# Substitutions in a minibinder against a dinitrogenase cofactor biosynthesis domain

The starting design was a 63-residue minibinder modelled along an exposed strand and neighboring loop of its target, a dinitrogenase iron-molybdenum cofactor biosynthesis domain-containing protein from Methanobacteriales. All structures and binding outcomes here were computed, and none was measured.

Target sequence: MTIIGIPTLDKRGLLADISMHFGKTPYFTLIKYEDNEIKDIEVIEIFGKHSGGSKTPAEIIMNSKADILICGNLGSKAVSMLSDGEMEIFSGASGKVKDVLKEWKVGNLTVADENSCNENDC

Starting binder: QNITLPLYSGTYRVDEAKDTVYFTIDGKTFSGSTDDPNVFFDGDYLILIDDQPRPRYYRLRRQ

Backbone model:
């Protein structure tokens, strides 16, 4: 059983657009795979400090059951922090969750490491 | 808080000669086009998206 976490802009699940700004993502969408099939779709809403939230997106996904993170842009500091856990990280994704899962399943996504740095907002 | 999005069950079959997929949900059968953007295949399953007024997801097993 594999749980995939994806930062997303809303709570629509497979139709949700991927957030290109990991540190500011309003949601994570969690996809549970079992026997190469989608078994469950969950959404985590992320509240900013102004809205009463106390945890960063990195803290939230690290404390989730996710085995894999698929994201668009991810700064080297975030990759370093997340890589201290057991989570595998893929970057360079874009579009909707359903499209990203298809790309991941066929092996078209790039594995991120601590030397990966997108100069965009981290 | 985690929000679970329901993933409803059903079956499907494809008539490739007519580019038509048949969905059976709760004993009722519907049809649609195989090239509909709300129809996508995930291995041996088909995910059907009914997005009005908000997305409902059906995981359909091949008959």
């Amino acid at each position: 059983m594999t749980i995939i976490g994806i930062p997303t802009l809303d709570k629509r699940g497979l139709l949700a657009d991927i957030s290109m700004h990991f540190g500011k993502t309003p949601y994570f969408t969690l996809i549970k795979y079992e026997d190469n099939e989608i078994k469950d779709i969950e959404v985590i809403e992320i509240f900013g400090k102004h809205s009463g939230g106390s945890k960063t997106p990195a803290e939230i996904i690290m404390n989730s059951k996710a085995d894999i993170l698929i994201c668009g842009n991810l700064g080297s500091k975030a990759v370093s922090m997340l890589s201290d856990g057991e989570m595998e990280i893929f970057s360079g994704a874009s579009g909707k969750v359903k499209d990203v899962l298809k790309e991941w399943k066929v092996g078209n996504l790039t594995v991120a490491d601590e030397n990966s740095c997108n100069e965009n907002d981290c | 808080q985690n929000i679970t999005l329901p993933l409803y069950s059903g079956t499907y079959r494809v008539d490739e000669a007519k580019d038509t997929v048949y969905f059976t949900i709760d004993g009722k059968t519907f049809s649609g086009s195989t090239d509909d953007p709300n129809v996508f295949f995930d291995g041996d399953y088909l995910i059907l998206i009914d997005d009005q007024p908000r997305p409902r997801y059906y995981r359909l097993r091949r008959q």

The binder's Ile3 and Leu5 formed backbone hydrogen bonds with target Val43 and Ile41, while its Tyr57 reached the target loop from Arg12 to Leu15. Binder Asp42 and Arg59 made salt bridges with target Lys105 and Glu37, respectively. Each trial was compared with the working design, the best found up to that point.

## Trial 1: alanine in place of Leu5

Alanine in place of Leu5 was disfavored by the calculation. Leucine had rested against target Ile41 and Val43, and the variant had no reliable pose. Alanine can still make a backbone hydrogen bond, so lost hydrophobic bulk was the likelier cause.

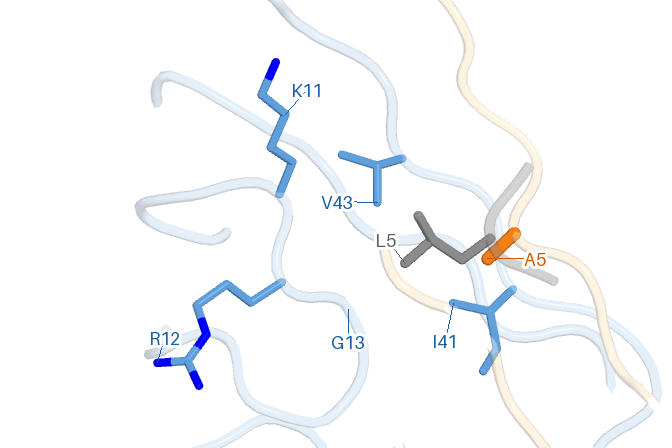
Alanine in place of Leu5 near target Ile41 and Val43, with the old side chain gray, the new one orange and target residues blue. Here and below, any dashes link polar atoms that lie close in one sampled model; a bond that most other predictions lack is treated as absent in the text.

## Trial 2: alanine in place of Arg59

With alanine in place of Arg59, the modelled interface improved greatly. Arginine had bonded to target Glu37 and the Ile38 backbone, but lay near the like charge of Lys39. Alanine only grazed Glu37 and Ile38, while binder Leu7, Tyr45 and Tyr57 gained contacts. Relief of repulsion or crowding may have outweighed the lost bonds. Ala59 entered the working design.

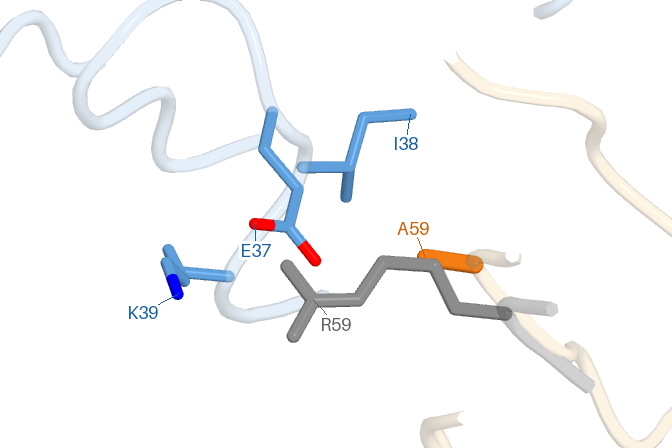
Alanine in place of Arg59, with target Glu37, Ile38 and Lys39.

## Trial 3: methionine in place of Ile3

Methionine in place of Ile3 was expected to reduce affinity. It kept the backbone bond to target Val43 and reached Lys11, but binder Tyr45 lost touch with target Asn36, as did Pro55 and Tyr57 with target Leu15. The longer side chain may have shifted the binder.

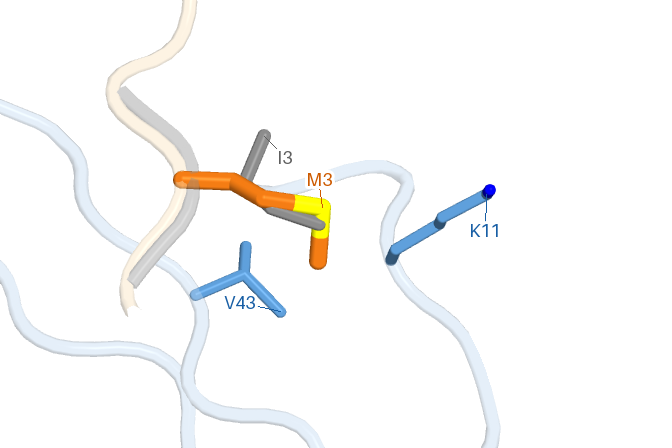
Methionine in place of Ile3, with target Lys11 and Val43.

## Trial 4: alanine in place of Leu5

Alanine in place of Leu5, now alongside Ala59, was strongly disfavored by the calculation. No dependable pose emerged, again suggesting that a methyl group could not cover target Ile41 and Val43.

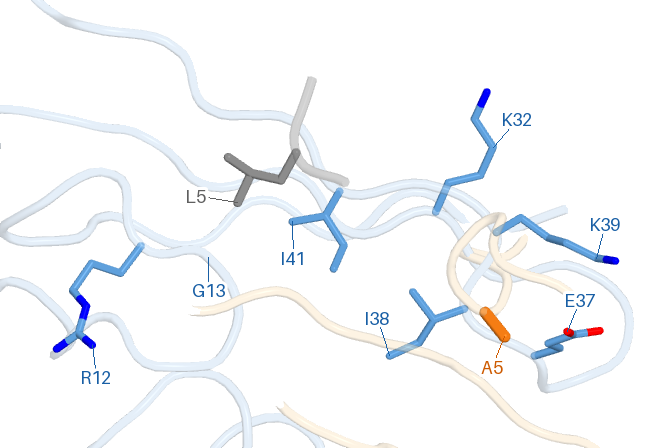
Alanine in place of Leu5, overlaid on the earlier pose, with target Ile38, Lys39 and Ile41.

## Trial 5: glutamine in place of Asn2, leucine in place of Ile47

The modelled interface deteriorated with glutamine in place of Asn2 and leucine in place of Ile47. Glutamine preserved the contacts with target Glu42 and Ile44, leucine met target Leu14 more fully, and binder Gln1 gained a backbone bond to target Glu45. These contacts did not explain the decline.

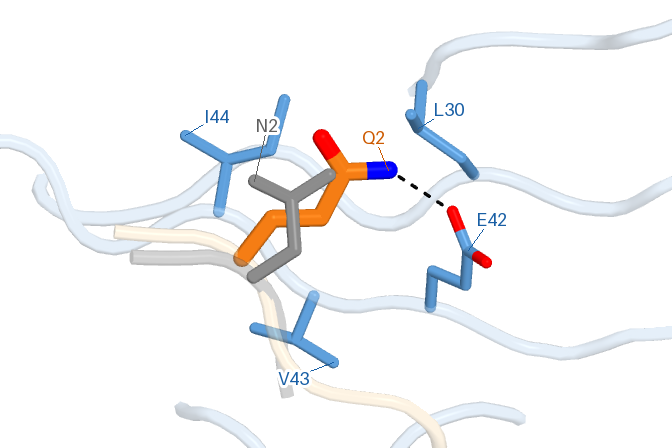
Glutamine in place of Asn2, with target Glu42, Val43 and Ile44.

## Trial 6: methionine in place of Ile3, alanine in place of Leu5

Combining methionine in place of Ile3 with alanine in place of Leu5 was expected to reduce affinity sharply. Both original residues had paired with the target strand, and the variant could not be placed with confidence. Each substitution had already fared poorly alone.

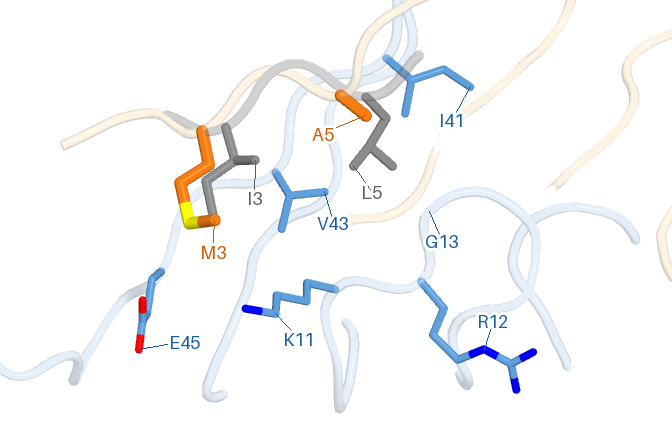
Methionine in place of Ile3 and alanine in place of Leu5, with target Lys11, Ile41 and Val43.

## Trial 7: proline in place of Phe40, aspartate in place of Tyr57

The calculation strongly disfavored proline in place of Phe40 together with aspartate in place of Tyr57. Phenylalanine had leaned on target Lys98. Tyrosine had contacted target Leu14, Leu15 and Ile41 and hydrogen-bonded to the loop backbone. With both aromatic rings gone, the pose was uncertain, and this trial could not separate their effects.

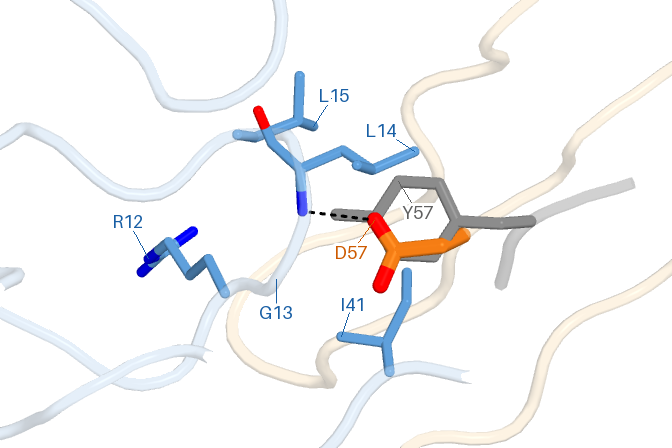
Aspartate in place of Tyr57, with target Leu14, Leu15 and Ile41.

## Trial 8: glutamate in place of Leu5

Glutamate in place of Leu5 made the modelled interface deteriorate severely, leaving no trustworthy pose. A carboxylate is costly to bury against residues such as target Ile41 and Val43. Together with the alanine results, this suggested a need for both bulk and nonpolar character.

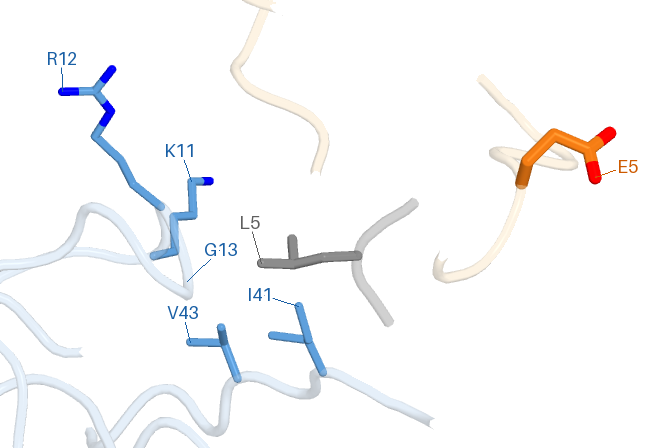
Glutamate in place of Leu5, overlaid on the earlier pose, with target Ile41 and Val43.

## Trial 9: tryptophan in place of Tyr45

Tryptophan in place of Tyr45 was disfavored by the calculation. Tyrosine had lain against target Asn36 and Glu37, hydrogen-bonding to the latter. Tryptophan still touched Glu37 but bonded to the Asn36 backbone instead. The phenolic hydroxyl probably suited this polar patch better.

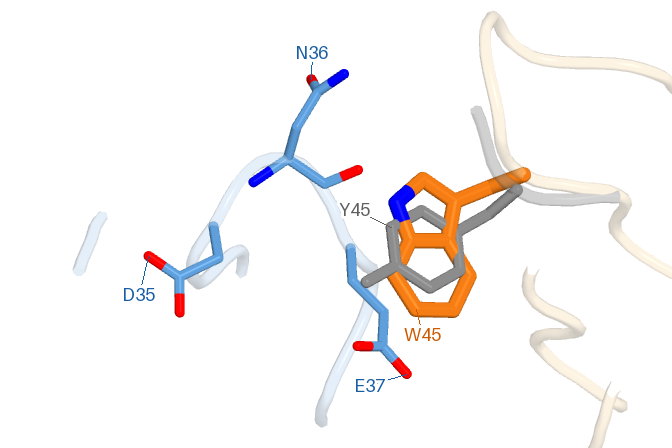
Tryptophan in place of Tyr45, with target Asp35, Asn36 and Glu37.

## Trial 10: valine in place of Pro55

A large drop in affinity was predicted for valine in place of Pro55. Proline had nestled against target Arg12 and Leu15. Valine only brushed Arg12, and binder Tyr57 also lost its packing against Leu15. Proline's rigid ring may have held this binder loop in shape.

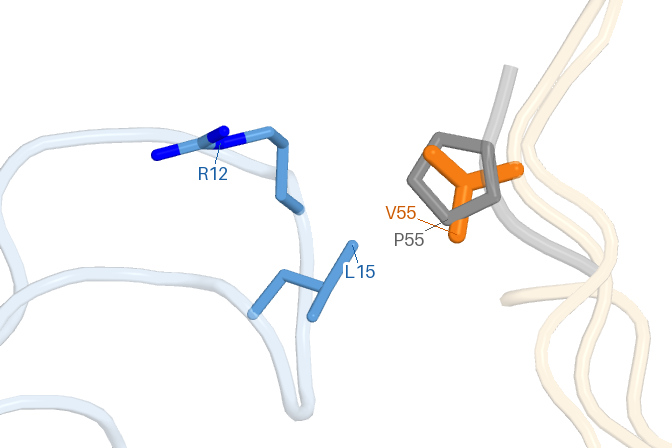
Valine in place of Pro55, with target Arg12 and Leu15.

## Trial 11: aspartate in place of Pro53

Aspartate in place of Pro53 was favored by the calculation. Proline had made no consistent target contact, and aspartate approached target Arg12 only marginally. Binder Phe40 gained contact with target Leu14, while binder Asp51 lost a salt bridge to Arg12. Added negative charge near the arginine may have helped, though the contacts gave no clear explanation. Asp53 was carried forward.

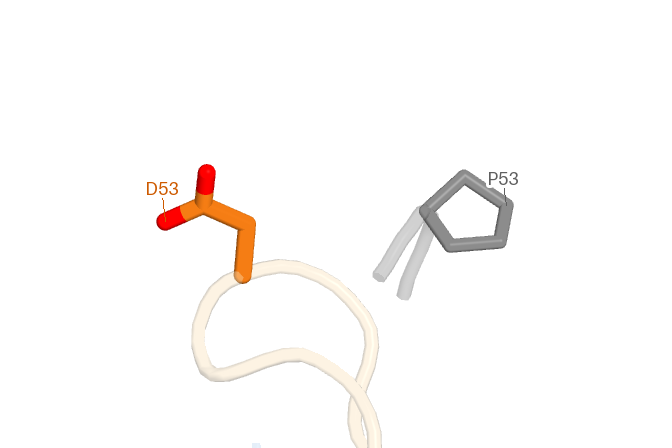
Aspartate in place of Pro53, with the old binder overlaid on the new pose and no target residue close enough to draw.

## Trial 12: methionine in place of Phe40, tyrosine in place of Asp53

With methionine in place of Phe40 and tyrosine in place of Asp53, the modelled interface deteriorated greatly. The pair removed a ring touching target Leu14 and Lys98 and a negative charge near target Arg12. No reliable pose remained, and either loss could have been responsible.

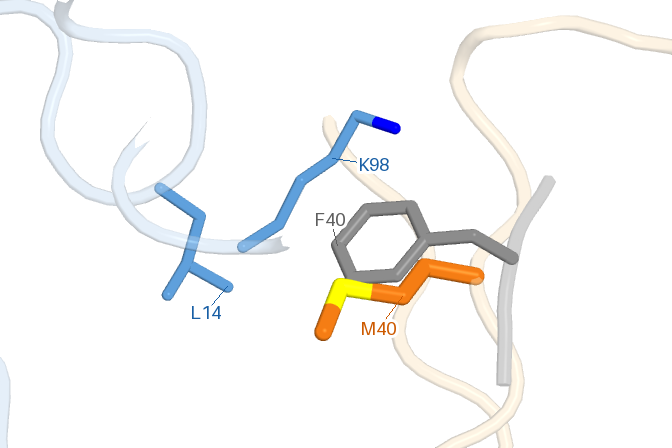
Methionine in place of Phe40, with target Leu14 and Lys98.

## Trial 13: histidine in place of Ala59

Histidine in place of Ala59 was expected to reduce affinity. It made fuller contact with target Glu37, and binder Asp42 gained a salt bridge to target Lys98. However, Asp42 lost its hydrogen bond to target Tyr33, and binder Phe40 left target Leu14 and Lys98. As with arginine, extra bulk here may have disturbed the fit elsewhere.

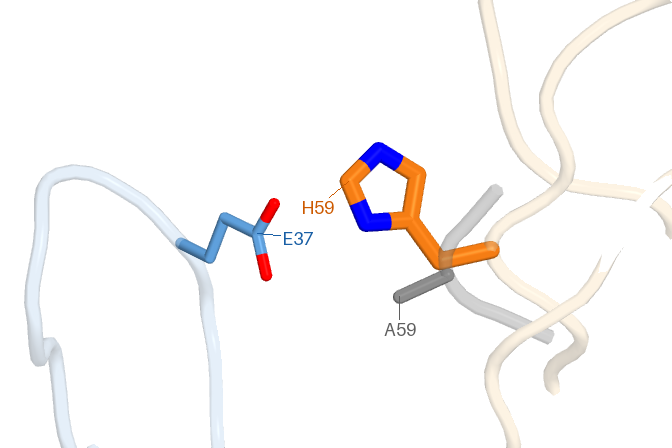
Histidine in place of Ala59, with target Glu37.

## Trial 14: serine in place of Asp42, phenylalanine in place of Tyr57

Serine in place of Asp42 with phenylalanine in place of Tyr57 was heavily disfavored by the calculation. Aspartate had bonded to target Tyr33 and Lys105, and tyrosine to the backbone of target Arg12, Leu14 and Leu15. Serine lacks the charge and phenylalanine the hydroxyl, so either might explain why no convincing pose emerged.

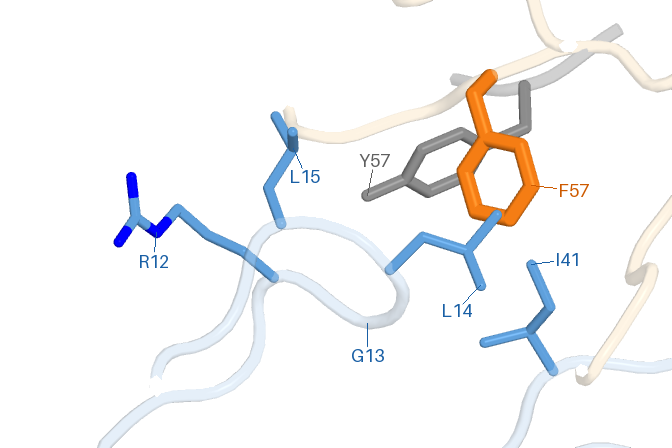
Phenylalanine in place of Tyr57, overlaid on the earlier pose, with target Arg12, Leu14 and Leu15.

## Trial 15: aspartate in place of Tyr57

On its own, aspartate in place of Tyr57 was expected to reduce affinity greatly. The binder's placement became uncertain. A short, charged side chain presumably could neither reach the target loop's backbone nor cover Leu14, Leu15 and Ile41.

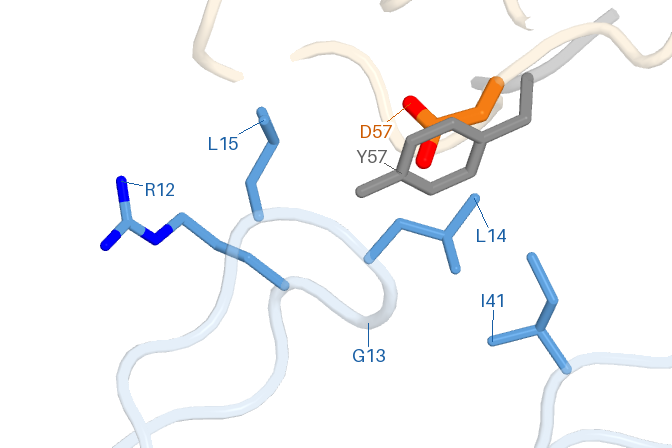
Aspartate in place of Tyr57, overlaid on the earlier pose, with target Leu14, Leu15 and Ile41.

## Trial 16: glutamate in place of Tyr45, phenylalanine in place of Tyr57

The modelled interface deteriorated sharply with glutamate in place of Tyr45 and phenylalanine in place of Tyr57, and no credible pose was found. Glutamate may have repelled target Glu37, while phenylalanine lacked the hydroxyl for bonding to the target loop. Phenylalanine was never tested alone, so the hydroxyl's importance remained an inference.

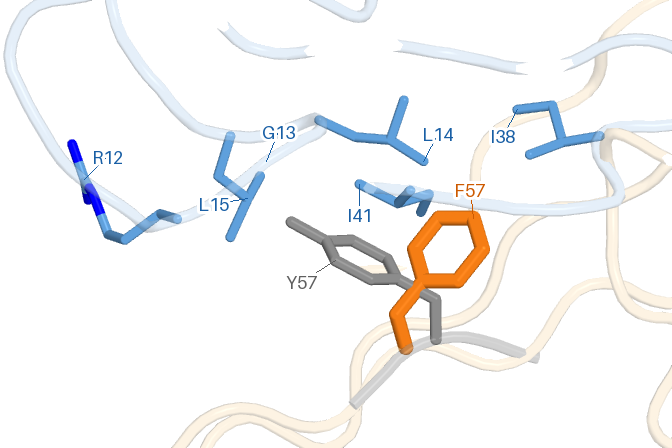
Phenylalanine in place of Tyr57, overlaid on the earlier pose, with target Arg12, Leu14, Leu15 and Ile41.

## Trial 17: tyrosine in place of Gly43, glutamate in place of Asp50

Tyrosine in place of Gly43 and glutamate in place of Asp50 were together expected to enhance affinity. Glycine had scarcely reached target Lys105, whereas tyrosine lay against Tyr33, Asn36 and Lys105. Neither acid at binder position 50 made a steady contact. The added aromatic surface was a plausible explanation, but it was not tested separately. Both substitutions were kept.

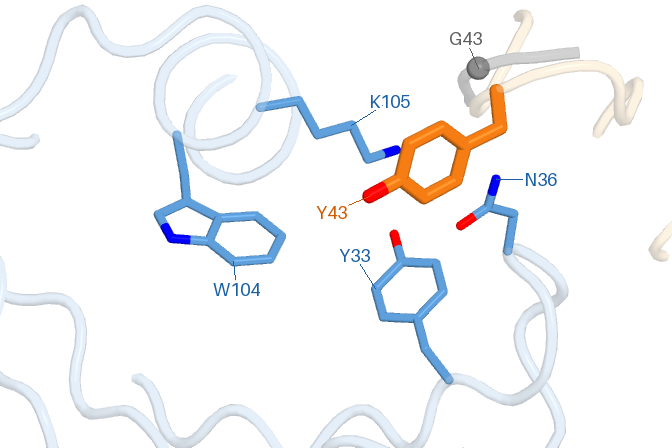
Tyrosine in place of Gly43, with target Tyr33, Asn36, Trp104 and Lys105.

## The resulting design and the target's preferences

The best design carried Tyr43, Glu50, Asp53 and Ala59. The calculation strongly favored it over the start and modelled its interface with confidence.

Final binder: QNITLPLYSGTYRVDEAKDTVYFTIDGKTFSGSTDDPNVFFDYDYLILIEDQDRPRYYALRRQ

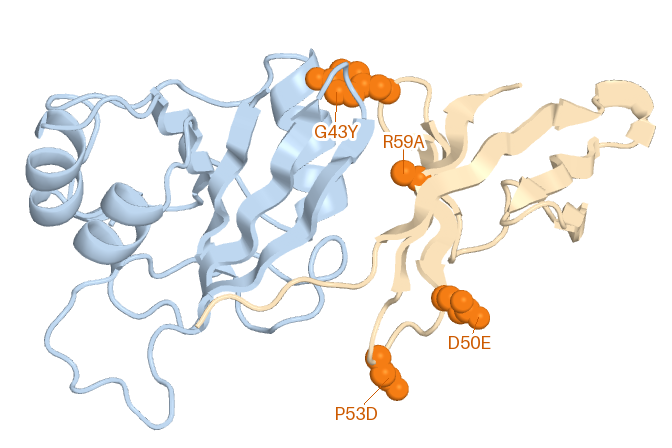
The final complex, with the target pale blue, the binder pale orange and the substituted side chains as orange spheres.

The predictions favored a binder that paired with the target strand through Ile3 and Leu5, with leucine's nonpolar bulk over target Ile41 and Val43. At the target's Arg12 to Leu15 loop, they favored rigid Pro55 and Tyr57, which offered both a ring and a hydroxyl. Binder Tyr45 suited target Asn36 and Glu37, small Ala59 did better than arginine or histidine, and Asp53 did better than proline.

Evidence from paired substitutions was less certain, but supported aromatic Phe40 against target Leu14 and Lys98, acidic Asp42 beside target Lys105, and Tyr43 near target Tyr33. The predictions argued against shrinking or charging binder positions 5 and 57, lengthening position 3, enlarging positions 45 and 59, or giving up the proline at 55.